A tryptophan on a helix was the landmark of this site, with leucines, alanines and a lysine following it and arginines nearby. The target was a resolvase/invertase-type recombinase catalytic domain-containing protein from Nocardia, and the binder was a 123-residue nanobody. Every interface here was built by a model, and every effect on binding was predicted from those structures rather than measured.

Target sequence: MPSAIVYLKKSLCGKRQERLEAECKRFAAAHGFAVSRTIIETRDDVLAWTLLKAAALGINGIVTPTVEHIDYRTEPVLQRCALMIVHPYGWYHKGSIDTWIPHVPEGMQCNHNHPPIS

Starting nanobody: QVQLQESGGGLVQAGGSLRLSCTTSGRTSDILLMSWFRQAPGEEREFVGAIVPKNGVTDYADSVKGRFTISRDNAKNTFYLQMNSLKTEDTAVYYCAALLEEQVDLPWEALYWGQGTQVTVSS

The predicted pose of the binder on its target:
């Protein structure tokens, strides 16, 4: 089973941190990932550090509550890991840089700008 | 325990280059990540970049990407920070810091830190 990190930016959690973490864990499990740990970042510009930890640990995926938790930096994540975003729903394979631009997987309900699911 | 010693700091003109070294000793085989941080007066320490010693994977903060490069020697006891196209904003004390395997969940303030080396970029 591939492994994942739950990634939360502390400043965006407020009083909801435990709920957001649990929600991310359920999302990852629903997509076949085992969560090995949660990283709660308290400083700006720490995503690069976290992705290096993931590479060093052999982690396959990152799951976040929203794209704001990674400062909209989907490309750096996808170069190293799968990316799972709970709100709005999104699941992106490692290396799917061009799929962030509005491609709709066959069978999904969408408007014009909808990330693919695979 | 792991011990870290930075060297190579100094005064350099804007647009210039400088190479910092971080020499390691002690439990160096347990190093999961070797990182560089910097701190300007009155500010908190800022992540600059890091290398995974095991496989050579690197990454950098956006503010230095494309200008700074981290590497290591083949003996695995020295890590380098090559700083090119230096700006006055790069003026800071630069620290190397080691994350050991047992520290992976700790905040970076709990890393093993060197003593720092001053880099001053003049206009």
């Amino acid at each position: 089973m591939p492994s994942a990190i739950v990634y939360l930016k502390k400043s965006l959690c407020g009083k909801r941190q435990e709920r957001l973490e649990a929600e991310c864990k359920r999302f990852a499990a629903a997509h076949g990932f085992a969560v090995s740990r949660t990283i709660i970042e308290t400083r700006d510009d720490v995503l690069a550090w976290t992705l290096l930890k993931a590479a060093a640990l052999g982690i396959n995926g990152i799951v976040t509550p929203t794209v704001e938790h990674i400062d909209y930096r989907t490309e750096p994540v996808l170069q190293r890991c799968a990316l799972m975003i709970v709100h709005p729903y999104g699941w992106y394979h490692k290396g799917s840089i061009d799929t962030w631009i509005p491609h709709v997987p066959e069978g999904m309900q969408c408007n014009h700008n909808h990330p693919p699911i695979s | 325990q792991v011990q870290l010693q930075e060297s190579g700091g100094g005064l350099v003109q804007a647009g210039g280059s400088l190479r910092l070294s971080c020499t390691t000793s002690g439990r160096t085989s347990d190093i999961l990540l070797m990182s560089w941080f910097r701190q300007a007066p009155g500010e908190e320490r800022e992540f600059v970049g890091a290398i995974v010693p095991k496989n050579g994977v690197t990454d950098y903060a956006d503010s230095v990407k494309g200008r700074f490069t981290i590497s290591r020697d083949n003996a695995k006891n020295t890590f380098y920070l090559q700083m090119n196209s230096l700006k006055t904003e790069d003026t800071a004390v630069y620290y190397c810091a080691a994350l050991l395997e047992e520290q992976v969940d700790l905040p970076w303030e709990a890393l093993y830190w060197g003593q720092g080396t001053q880099v001053t970029v003049s206009s």

Numbering runs sequentially along each chain, and residues belong to the nanobody unless marked as the target's. At the start, L33, S35, F47, L99 and L111 surrounded that tryptophan, target W49, while V52, V57 and D59 of CDR2 covered target L52. Salt bridges joined E44 and E109 to target R43, D105 to target R37, D59 to target R80, and D62 to target R73. Each variant was made from the best design so far, the parent, and compared with it.

V57G, in CDR2, came out behind in the prediction. The valine had rested on target L52, and with glycine the model could not place the nanobody reliably. Losing a nonpolar contact and loosening the backbone may both have contributed.

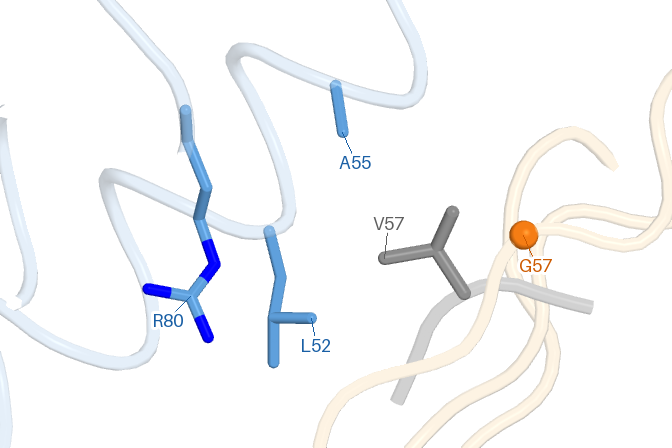
V57G beside target L52, A55 and R80, with the old side chain in gray, the new in orange and target residues in blue. Dashes in these pictures mark polar contacts in a single prediction; the description keeps to bonds found in a majority of the models.

L33D, in CDR1, was a poorer predicted binder. Leucine had lain against target W49, L52 and K53, whereas aspartate gave no dependable complex. Burying a carboxylate there probably cost more than the nearby lysine could repay.

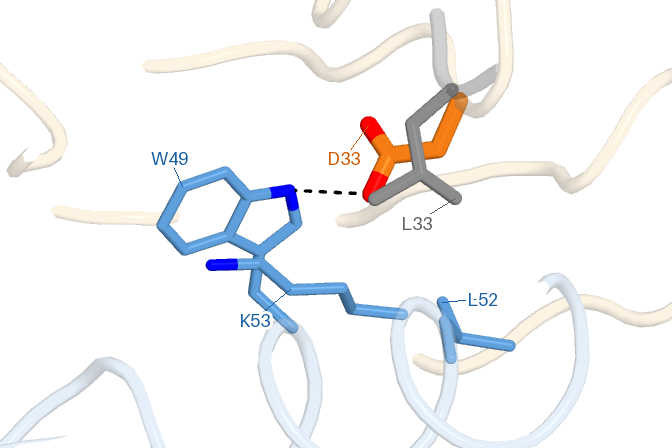
L33D with target W49, L52 and K53.

The CDR3 pair W108K and E109Y underperformed badly in silico. W108 had leaned on target R43 while E109 paired with its charge, and the variant found no convincing binding mode. Removing an acid and adding a base beside an arginine looked unfavorable, though the two effects could not be separated.

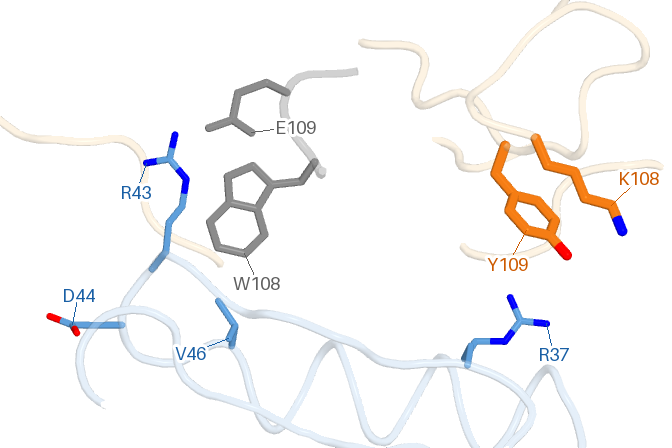
W108K and E109Y, laid onto the parent's pose, with target R37, R43, D44 and V46.

With L32Y in CDR1, the nanobody was predicted to bind more weakly. Leucine had touched target A56, and the larger ring may have fitted poorly against the helix, but the variant's placement was too uncertain to tell.

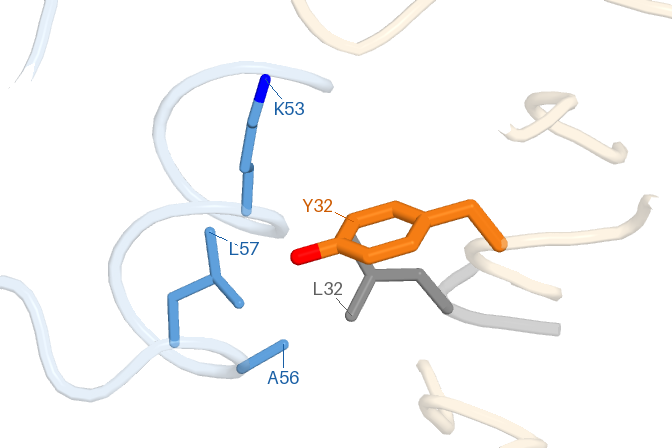
L32Y near target K53, A56 and L57.

T58F, in CDR2, left the prediction about level, so the parent stayed. Both residues hydrogen-bonded to target R80 through their backbone, which would explain the indifference to the side chain. Elsewhere, F37 gained contact with target W49, while V57 lost target L52 and D59 lost target A48.

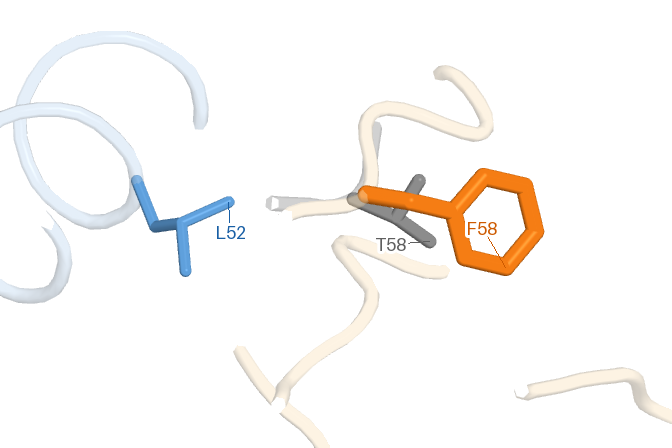
T58F with target L52.

A50L, also in CDR2, made binding less likely, by the model. Alanine had only grazed target W49 and L52, yet leucine left the complex poorly defined, suggesting that there was little spare room.

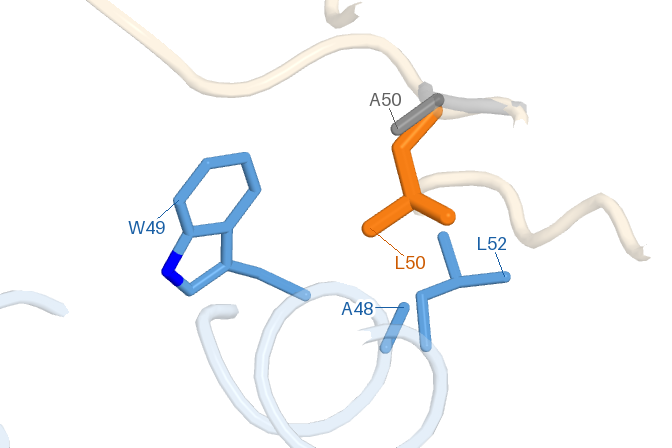
A50L, laid onto the parent's pose, with target A48, W49 and L52.

A50F underperformed in silico as well. The light touch on target W49 and L52 again gave way to an uncertain placement. With both an aliphatic and an aromatic replacement behind, size seemed the likeliest problem.

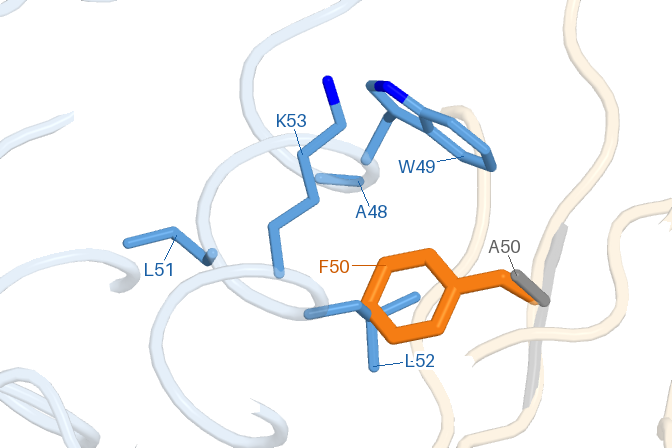
A50F, laid onto the parent's pose, with target A48, W49, L51, L52 and K53.

T58L was predicted to bind about as well as the parent and was not kept. The backbone bond to target R80 faded to a glancing contact, W108 reached target W49, and V57 and D59 lost the same contacts as with T58F. Even that hydrogen bond appeared dispensable.

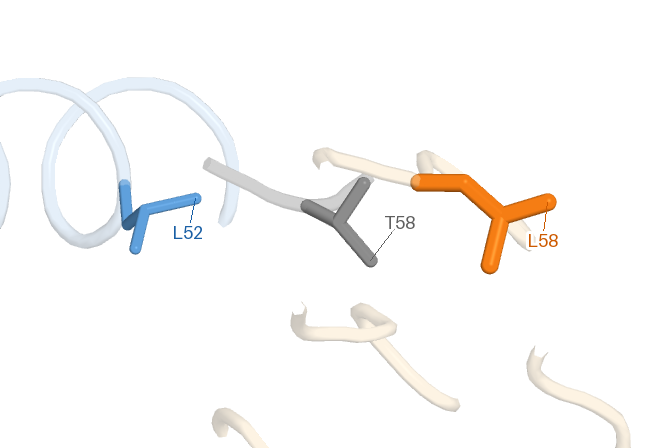
T58L with target L52.

L33I came out ahead in the prediction and became the parent. Isoleucine kept the same partners, target W49, L52 and K53, but branching closer to the backbone may have reseated the loops. N55 gained a hydrogen bond to the backbone of target A55, V57 moved from target L52 to that same alanine, and V104 settled against target K53. In exchange, E44 lost its salt bridge to target R43 and D59 its contact with target A48.

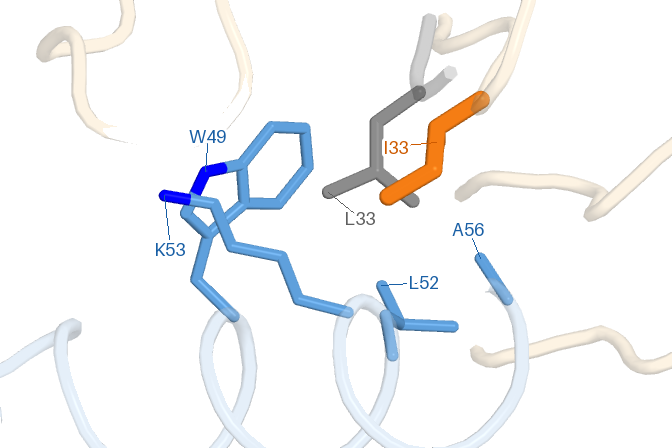
L33I among target W49, L52, K53 and A56.

W108F made no appreciable difference in silico and was set aside. In this parent, W108 lay against target W49, and phenylalanine touched both that ring and target R43. F37 also replaced L99 against target W49, so the packing seemed merely redistributed.

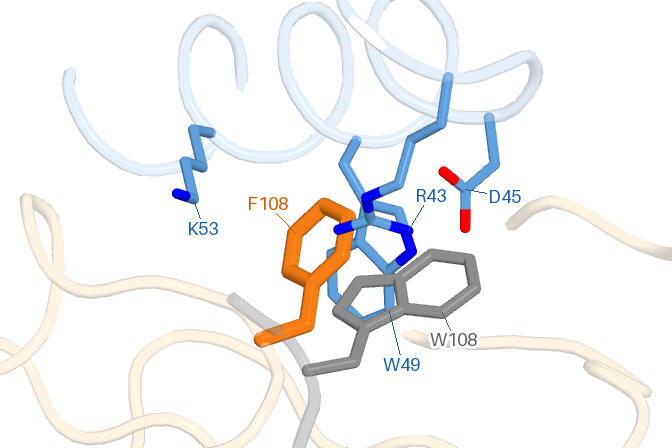
W108F with target R43, D45, W49 and K53.

Together, V52F and V57I gave a much poorer predicted binder. The valines had met target A56 and A55, respectively, and the variant could not be docked with any certainty. Alanines let a partner approach a helix closely, so added bulk at either position may have held CDR2 away.

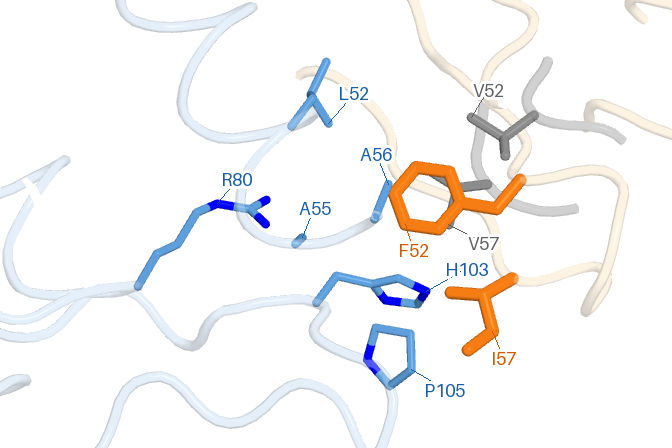
V52F and V57I with target L52, A55, A56, R80, H103 and P105.

L111A, in CDR3, roughly tied with the parent in the prediction and was not carried forward. Position 111 and W108 both lost contact with target W49, and L32 and V104 gave up some packing. Polar contacts may have compensated, since E44 regained target R43 and E102 made backbone hydrogen bonds to target R37 and K53.

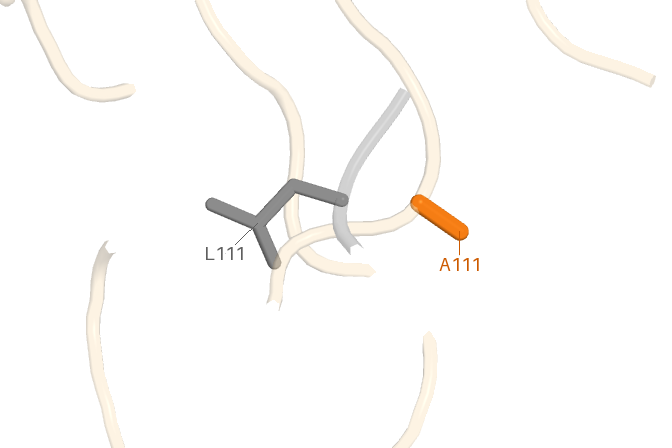
L111A, with the parent laid onto the new pose and no target residue close enough to draw.

With W108E and A110S in CDR3, the nanobody was predicted to bind far more tightly, and both swaps joined I33 in the new parent. W108 had rested on target W49, whereas glutamate only brushed target R43, and position 110 had no steady partner before or after. A50 closed onto target L52, and L32 left target L57. An extra acid near an arginine may have helped, but these contacts did not explain so large a gain, and neither swap was tested alone.

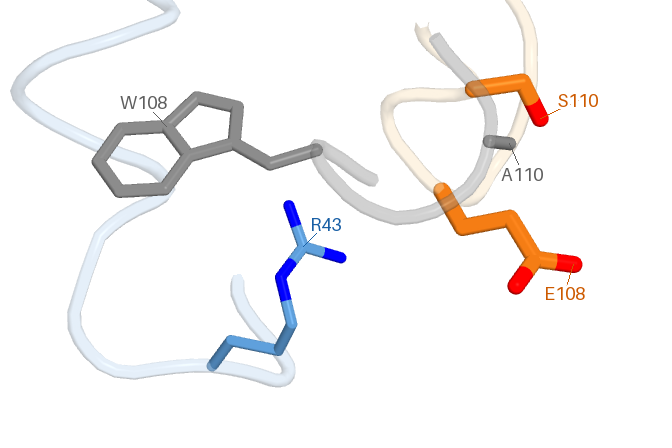
W108E and A110S near target R43, with the parent laid onto the new pose.

V57I with E109D fell far behind in the prediction. Isoleucine kept target A55 and added target R80, while aspartate lost the salt bridge to target R43. Being a methylene shorter, it plausibly had the charge without the reach, although the extra bulk at 57 could also have mattered.

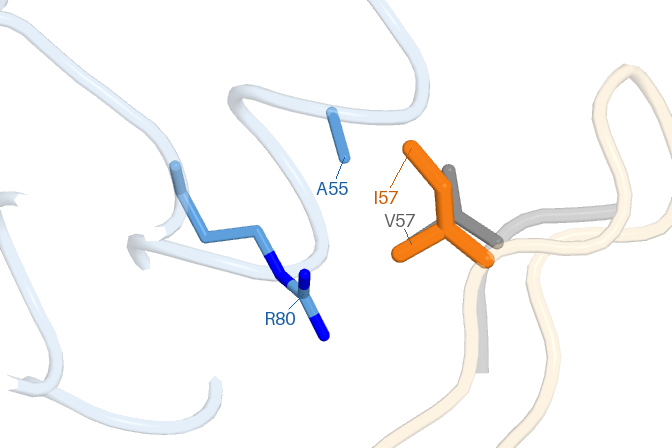
V57I with target A55 and R80.

The variant carrying N55V and E109V was less likely to bind, by the model. V55 could not form asparagine's hydrogen bond to the backbone of target A55, and V109 traded the bridge to target R43 for contact with target W49. Added packing by S35 and V52 apparently did not make up for those polar losses and for A50 leaving target L52.

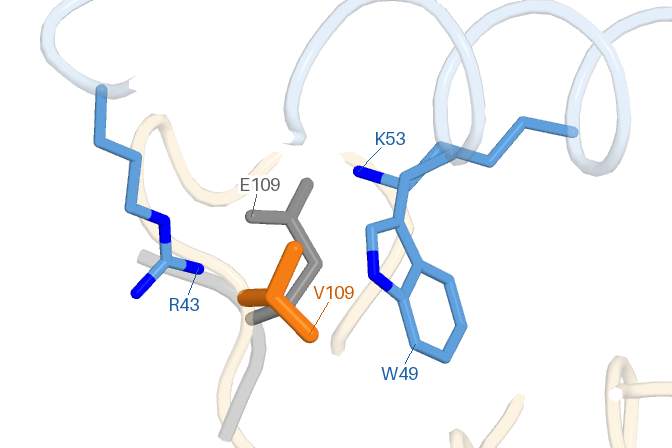
E109V with target R43, W49 and K53.

Combining V57Y and P107D led to much weaker predicted binding. Tyrosine spread from target A55 onto target L52 and R80, but T58 lost its backbone bond to that arginine. In CDR3, proline had skimmed target R43, and aspartate found no steady partner. Crowding at 57 or losing proline's restraint on the loop could each have been responsible.

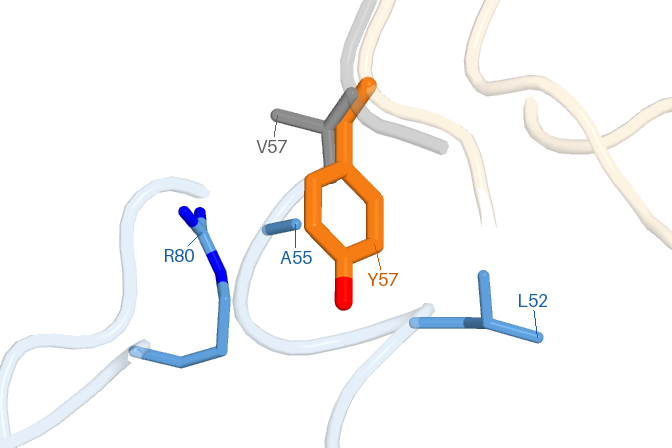
V57Y with target L52, A55 and R80.

S35R in CDR1 with L99P in CDR3 underperformed by a wide margin in silico. Arginine pressed on target W49 where serine had hardly reached it, and proline lost leucine's slight contact with target K53. The nanobody shifted, making new contacts but pulling L32, A50 and L111 off their partners. Either the long charged side chain or the constrained backbone may have forced that move.

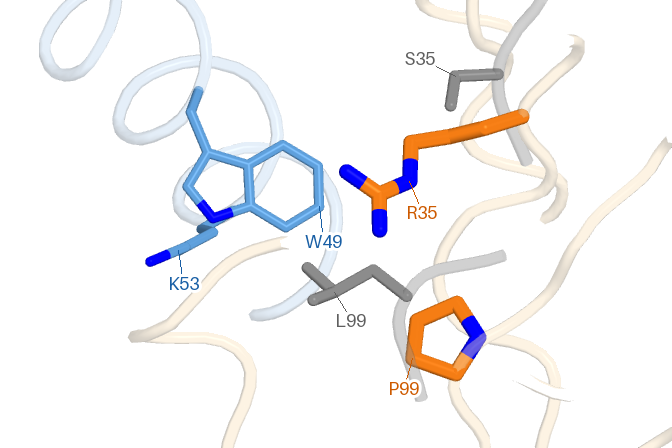
S35R and L99P with target W49 and K53.

The best design overall therefore carried L33I, W108E and A110S. It came out far ahead of the start in the prediction, with an interface modelled at moderate confidence.

Final nanobody: QVQLQESGGGLVQAGGSLRLSCTTSGRTSDILIMSWFRQAPGEEREFVGAIVPKNGVTDYADSVKGRFTISRDNAKNTFYLQMNSLKTEDTAVYYCAALLEEQVDLPEESLYWGQGTQVTVSS

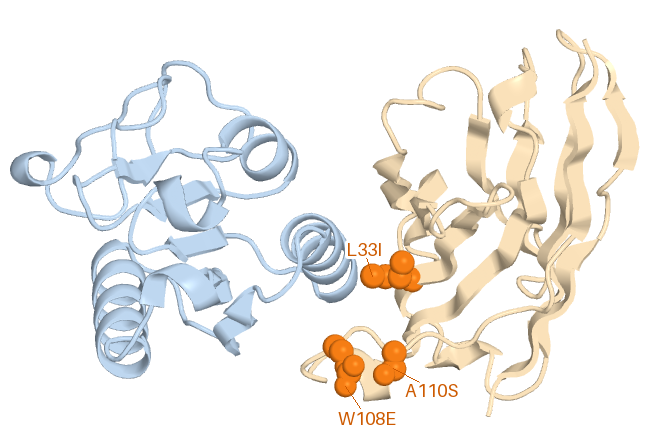
The final complex, with the target in pale blue, the nanobody in pale orange and the side chains changed from the start as orange spheres.

Against this target, the predictions favored compact nonpolar side chains along the helix and acids facing the neighboring arginines. At the center, position 33 did best as isoleucine against target W49, L52 and K53, with F37 and the replaceable L111 also on the tryptophan. Alanine suited position 50, beside D59 on target L52, while L32, V52 and V57 covered target A55 and A56. Hydrogen bonds came from N55 and the backbones of T58 and V104, and salt bridges ran from D105 to target R37 and from E109 to target R43. Position 58 tolerated larger side chains, and 108 needed no aromatic ring, doing best as glutamate alongside S110.

The predictions disfavored an acid at 33, tyrosine at 32, bulk at 50 and glycine at 57. Every variant that enlarged V57 or replaced E109 also fell behind, though always with a second swap present. On that evidence, they favored keeping a valine against the helix and a full-length glutamate facing target R43 over adding packing at either place.